# Nanobody mutations against a DUF4160 domain protein

The target is a DUF4160 domain-containing protein from Cyanobacteriota.

Target sequence: MVKVAAFSVAGLTLSFRSRDHPPPHFHVHKLGWWEIRVFIDATVAENKLSYAYKFPKSLPRNFRGLTSDEERLLLIRVLEYREILLAEWMQKVCPSEDVQ

Starting nanobody, numbered sequentially along the chain: QVQLVESGGGLVQPGGRLRLSCAASGFTSPPPAMQWYRQSPGTERELVAAIYTEIGKTDYGDSVKGRFTISRDNAKTTVYLEMNSLKPEDTATYYCSAIKSLRRYWGRGTQVTVSS

Structure prediction before any mutation:
């Protein structure tokens, strides 16, 4: 796993996974609580955080996912840093692309 | 329209120094990431250094770490590679690369030869 360089959020770990698959995404981990994948292009296109939880079958009955504040903050950061996030994904996840 | 133009290559003695430049033009806004790669005949192209231009974060290949420095001039969309303590093994064609909008662009390269 490689740390996201574009931005950080206190209490959250943001990372790319090498050899992950399209569409471009990064992982957000709140230690001891949840992990999500955040989809960069879909978030920008929808102007709304596009994400999925990693292990839904292990969710407890009283599970509390992202707060509204966390969701809003992540949305704002993805919109602000979209170009850097996409470049990191290209370099760190899928590095061998040529352009004619 | 997009062009990456490298300069500053040449012949230098072992232990010497060189500074490479890469001027990016034709982008509507500065590319968020730029890199230096190198390739010797018979080998694969390898990453030398990368910079994420807005945030200034850098990465280096293991064989050049501590000897080479990537930097940028944000006003001119130019990146540099400061190469110190050059070794014969650093002899290669050095290529500038940029990433924008999920596309990678390449320059034509500049030759660096480290030899007595």

However plausible they look, all structures and binding effects here are computed predictions, not measurements.

## The binding loops and their edges

The first step applies L102K to the starting design, which serves as the template, and is predicted to be harmless. In the binder's CDR3, Leu102 rests against target Pro24, Leu86 and Met90. Lysine keeps only the Leu86 contact of that set but adds a salt bridge to target Asp41. The charge pair probably offsets the lost hydrophobic packing, and with no net gain the template keeps leucine.

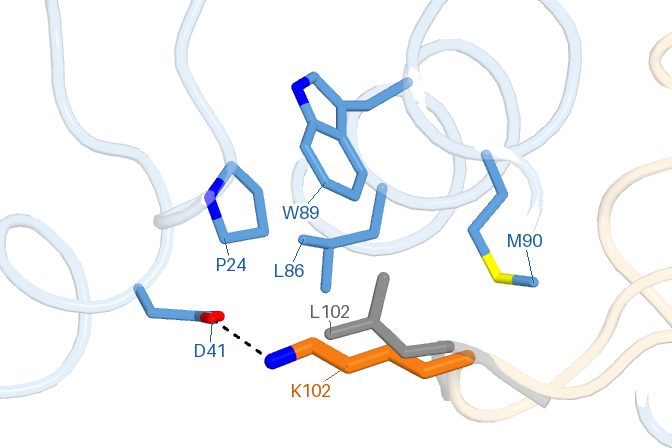
L102K, with the old side chain in gray, the new one in orange, and target Pro24, Asp41, Leu86, Trp89 and Met90 in blue. In every panel, a dashed line is a polar contact in that particular model; a bond that most other predictions lack is treated as absent in the text.

S29Y, in CDR1, is predicted to weaken binding. Binder Ser29 has no stable contact with the target, whereas tyrosine lies against target Glu83 and hydrogen-bonds to it. These added contacts do not explain the loss, though the large ring may carry a cost in loop shape. Serine stays.

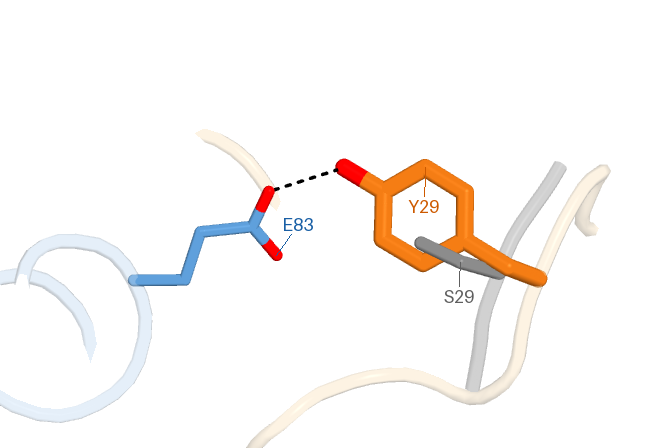
S29Y beside target Glu83.

Back in CDR3, L102T underperforms in silico. Threonine still meets target Leu86 and Met90 but no longer reaches Pro24. Lysine also gives up that contact, so the difference may be that the short, polar threonine brings no salt bridge in exchange.

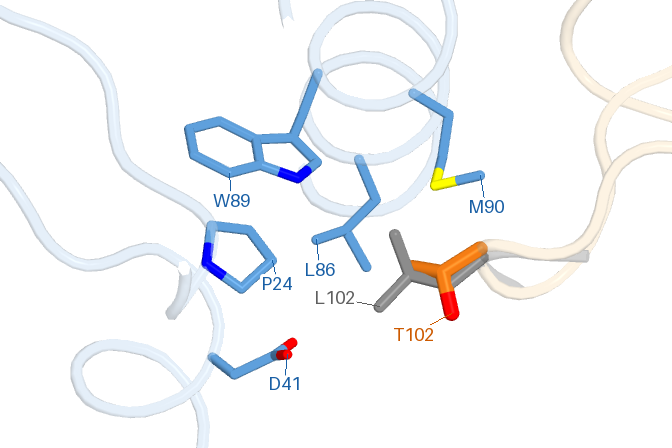
L102T with target Pro24, Asp41, Leu86, Trp89 and Met90.

The CDR2 mutation D59N is predicted to be harmful. Binder Asp59 only grazes target Lys92, and asparagine makes no lasting contact. Since the two side chains are nearly the same size, the likely loss is the attraction between opposite charges, which can act without close packing.

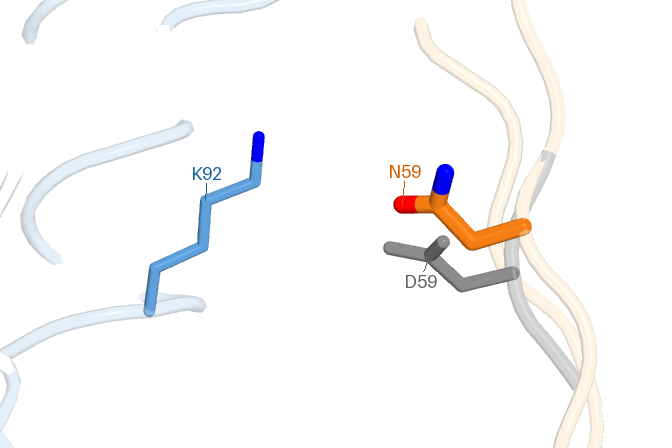
D59N near target Lys92.

Predicted binding weakens with K100N, in CDR3. Binder Lys100 brushes target Glu83, while asparagine finds no steady partner. This mirrors the previous step with the charges reversed, suggesting that even a loosely placed charge is useful when it faces its opposite. The template keeps both Asp59 and Lys100.

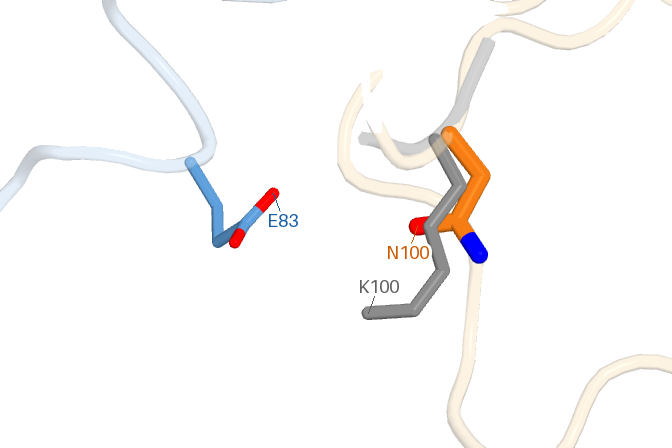
K100N near target Glu83.

R103Q, further along CDR3, performs about as well as the template in silico. Binder Arg103 leans on target Val99, and glutamine trades this for a faint touch on target Met90. Neither the arginine's charge nor its packing appears essential, but the mutation offers no advantage and is not carried forward.

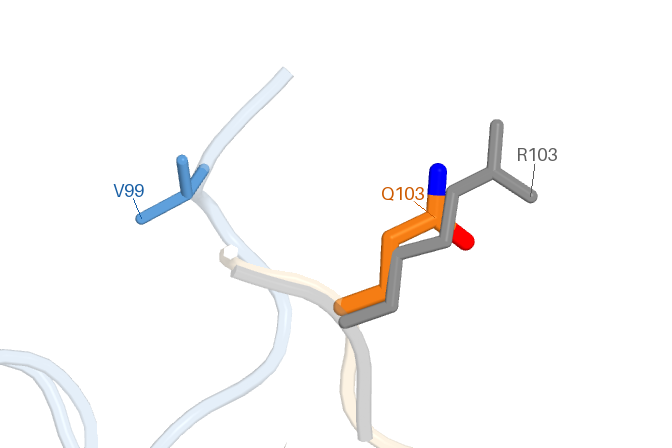
R103Q with target Val99.

In CDR2, K57L is predicted to weaken binding. Binder Lys57 sits against target Ala5, which leucine hardly reaches, and binder Tyr52 also loses its packing against target Lys92. The long, flexible lysine seems to fit beside this target loop better than a shorter, branched side chain, even though leucine is more hydrophobic.

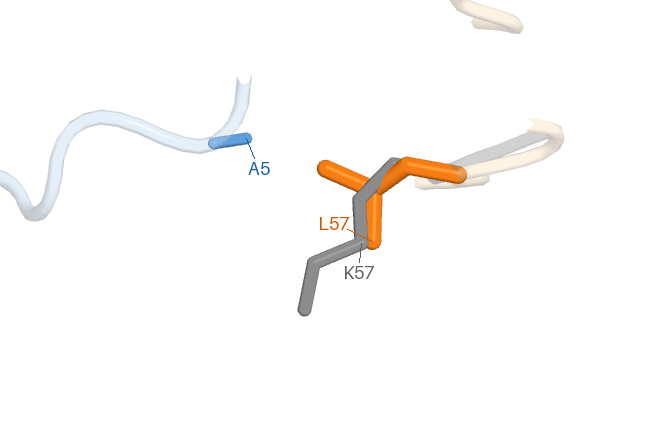
K57L beside target Ala5.

## CDR3 against the target helix

The next step, I99R, is predicted to be very harmful. Binder Ile99 nestles against target Ala87, Met90 and Gln91, which lie along one face of a helix. The arginine variant cannot be placed on the target with confidence, so its contacts are unknown. A long, charged side chain is probably hard to accommodate on this largely nonpolar patch.

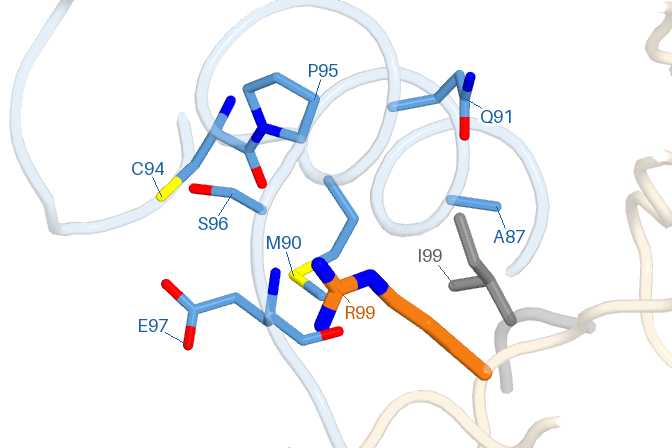
I99R laid onto the template's pose, with target Ala87, Met90, Gln91 and Cys94 through Glu97.

At the same position, I99E underperforms by a wide margin in silico. Isoleucine's fit against the helix again gives way to a complex with no reliable arrangement. Because both charges fare badly, the likely problem is burying a charged group where a compact hydrophobic one fits. Ile99 remains in the template.

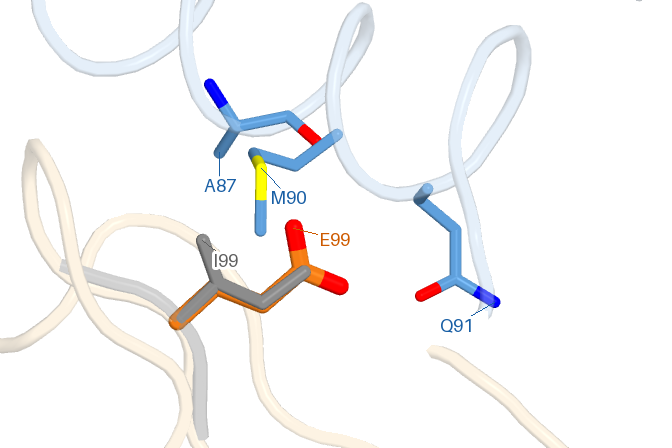
I99E laid onto the template's pose, with target Ala87, Met90 and Gln91.

## CDR2 and neighboring CDR1

E54K, in CDR2, is predicted to strengthen binding. Binder Glu54 only skims target Ile84, whereas lysine settles against it, presumably through the hydrocarbon part of its side chain. The charge reversal may also suit this acidic stretch of the target, which carries Glu80, Glu83 and Glu88. The E54K design becomes the template.

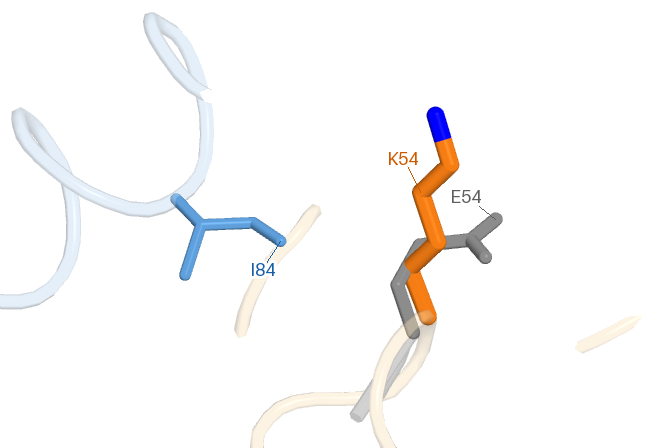
E54K beside target Ile84.

Made on this new template, the CDR2 mutation Y52F is predicted to weaken binding sharply. Binder Tyr52 lies against target Glu88 and Lys92, and phenylalanine keeps both while also touching Gln91. Elsewhere, binder Leu102 gains contact with target Trp89, and binder Lys57 loses target Ala5. These shifts do not readily account for so large a drop. The hydroxyl may matter among such polar neighbors, although no hydrogen bond from it to the target is seen.

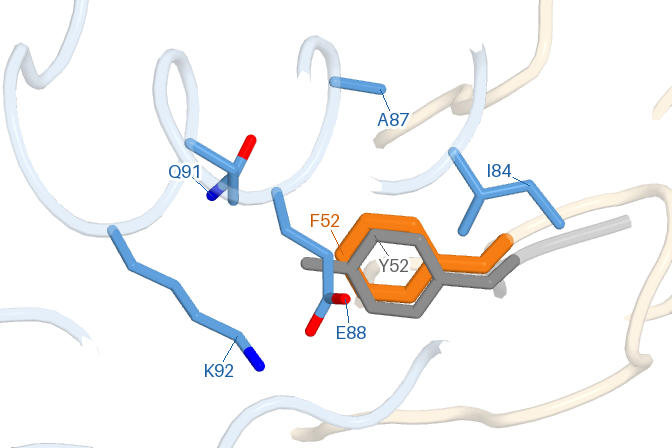
Y52F with target Ile84, Ala87, Glu88, Gln91 and Lys92.

A33M, in CDR1, is predicted to be neutral. Binder Ala33 scarcely reaches target Ala87, while methionine spreads across Ala87, Glu88 and Gln91. Binder Tyr52 gains contact with target Ala5, but binder Gln35 and Ile55 stop packing against target Gln91 and Ile84, respectively. The long side chain appears to gain its contacts at its neighbors' expense, and the template is unchanged.

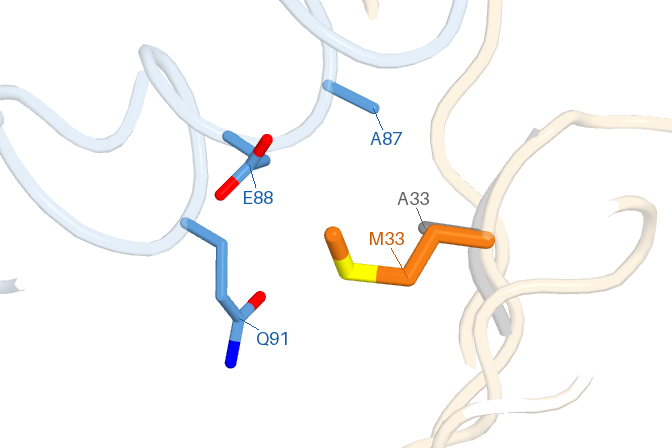
A33M with target Ala87, Glu88 and Gln91.

With I55L, in CDR2, the design underperforms severely in silico. Binder Ile55 spans target Ala5 in a loop and Ile84 in the helix. Leucine touches Ala5 and Ala6 but leaves Ile84, while binder Trp106 in the framework gains a hydrogen bond to target Glu97. The lost helix contact is unlikely to be the whole story, since A33M loses it without harm. The two side chains are isomers, so isoleucine's branching close to the backbone may be what suits this site.

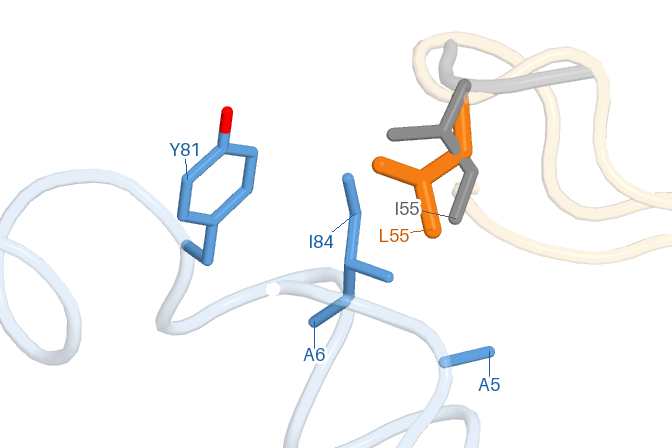
I55L with target Ala5, Ala6, Tyr81 and Ile84.

## Around target Gln91

The CDR3 mutation R104E is predicted to be highly harmful. Binder Arg104 hydrogen-bonds to target Gln91, and the glutamate variant yields no trustworthy model of the complex. Glutamate cannot donate a hydrogen bond as arginine does, and it may also be repelled by nearby target Glu97 and Asp98. Arginine stays.

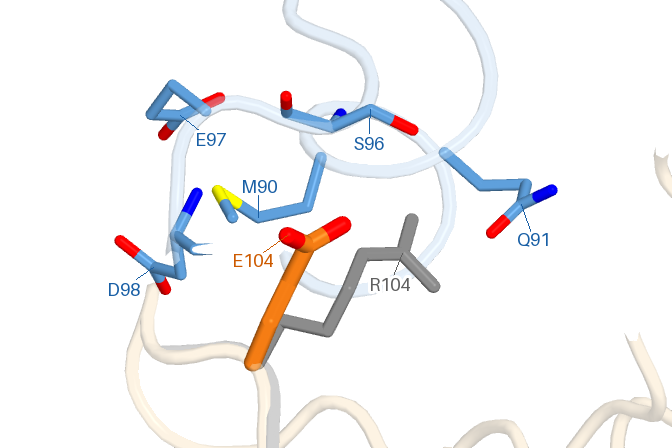
R104E laid onto the template's pose, with target Met90, Gln91, Ser96, Glu97 and Asp98.

A33L, in CDR1, outperforms the template in silico. Alanine's marginal touch on target Ala87 is replaced by leucine packing against target Gln91. Binder Lys54 gains a hydrogen bond to the backbone of target Glu80, binder Tyr52 takes over contact with target Ala5 from binder Ile55, and binder Gln35 loses its packing against Gln91.

Unlike methionine, leucine leaves binder Ile55 against target Ile84. It may therefore fill the space in a way that better suits its neighbors, even though it touches less of the helix. The template now carries A33L+E54K.

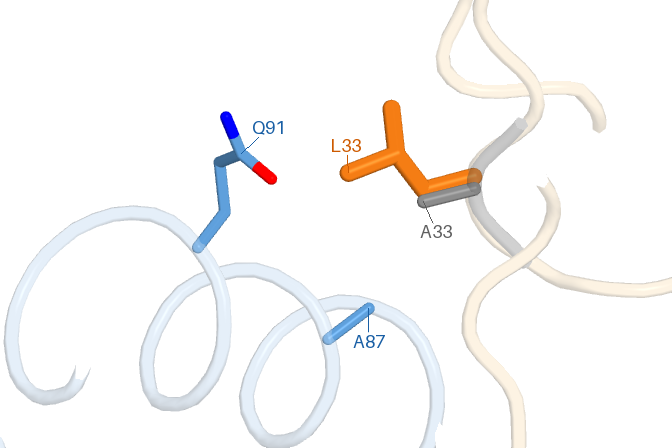
A33L with target Ala87 and Gln91.

## The CDR2 turn

The step to T53P is predicted to be helpful. Neither threonine nor proline at this binder position makes steady contact with the target, so contacts do not explain the gain. Proline restricts the backbone and may hold binder Tyr52, Lys54 and Ile55 in a favorable arrangement. The mutation joins the template.

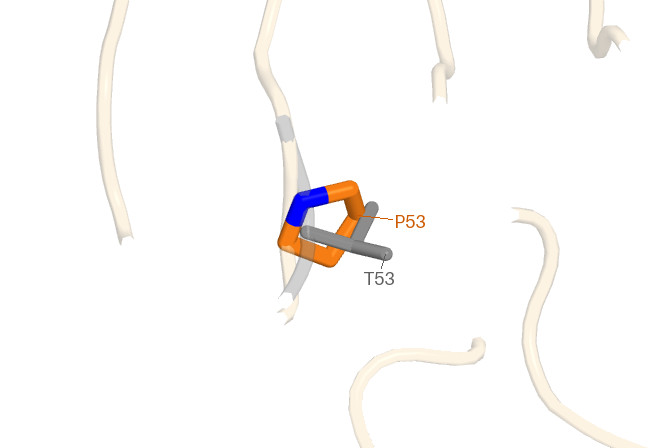
T53P, with no target residue close enough to be drawn.

I55E is predicted to weaken binding greatly. In the current template, binder Ile55 sits among target Ala6, Tyr81 and Ile84, whereas the glutamate variant has no dependable placement. A carboxylate would probably have to shed water in this hydrophobic patch with little in return. Together with I55L, this suggests that the site depends on both nonpolar character and shape, and isoleucine is kept.

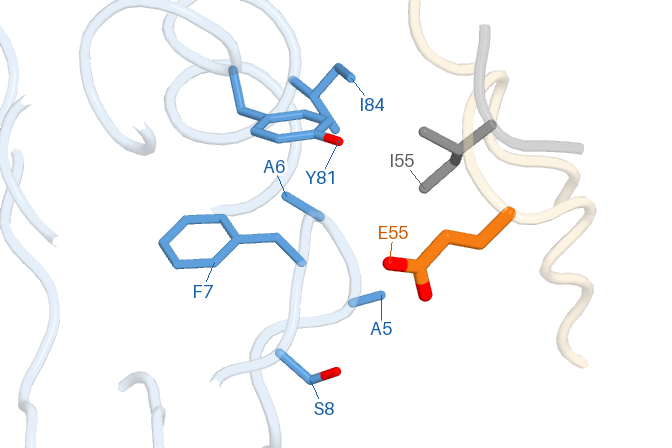
I55E laid onto the template's pose, with target Ala5, Ala6, Phe7, Ser8, Tyr81 and Ile84.

## The whole interface

The best design overall is A33L+T53P+E54K. It far outperforms the starting nanobody in silico, and its interface is predicted with moderate confidence.

Final sequence: QVQLVESGGGLVQPGGRLRLSCAASGFTSPPPLMQWYRQSPGTERELVAAIYPKIGKTDYGDSVKGRFTISRDNAKTTVYLEMNSLKPEDTATYYCSAIKSLRRYWGRGTQVTVSS

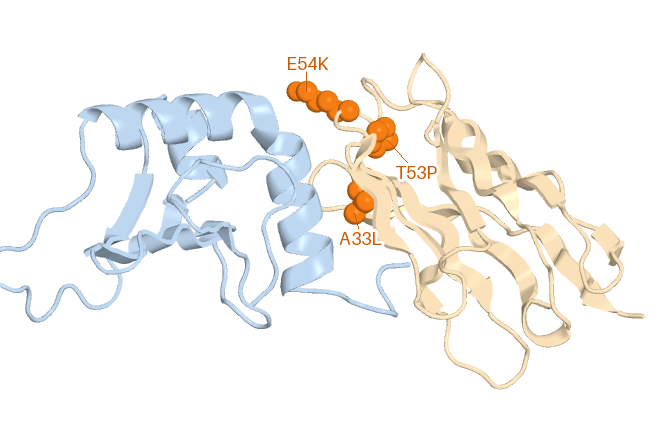
The final complex, with the target in pale blue, the binder in pale orange and the side chains that differ from the start as orange spheres.

The predictions favor a binder that covers the target's helical face from Glu80 to Lys92 with well-fitted hydrophobic side chains. Binder Ile99 on target Ala87, Met90 and Gln91, and binder Ile55 among target Ala6, Tyr81 and Ile84, tolerate none of the replacements tried. Binder Pro32 and Leu102 extend this surface, and position 52 strongly prefers tyrosine to phenylalanine. Target Gln91 is a focal point, with binder Leu33 against it and hydrogen bonds from binder Gln35, Tyr37 and Arg104.

Around that core, the predictions favor complementary charge. Binder Lys54 lies along the acidic helix, binder Lys100 forms a salt bridge with target Glu83 in the final model, and aspartate is preferred to asparagine at binder position 59, near target Lys92. In CDR2 they also favor proline at position 53 and lysine at 57, which hydrogen-bonds to the backbone of target Ala5.

They disfavor charged residues at binder position 99, glutamate at 54, 55 or 104, threonine at 102 and tyrosine at 29. Extra contacts alone do not ensure better predicted binding, and swaps as conservative as Y52F and I55L can be among the most costly.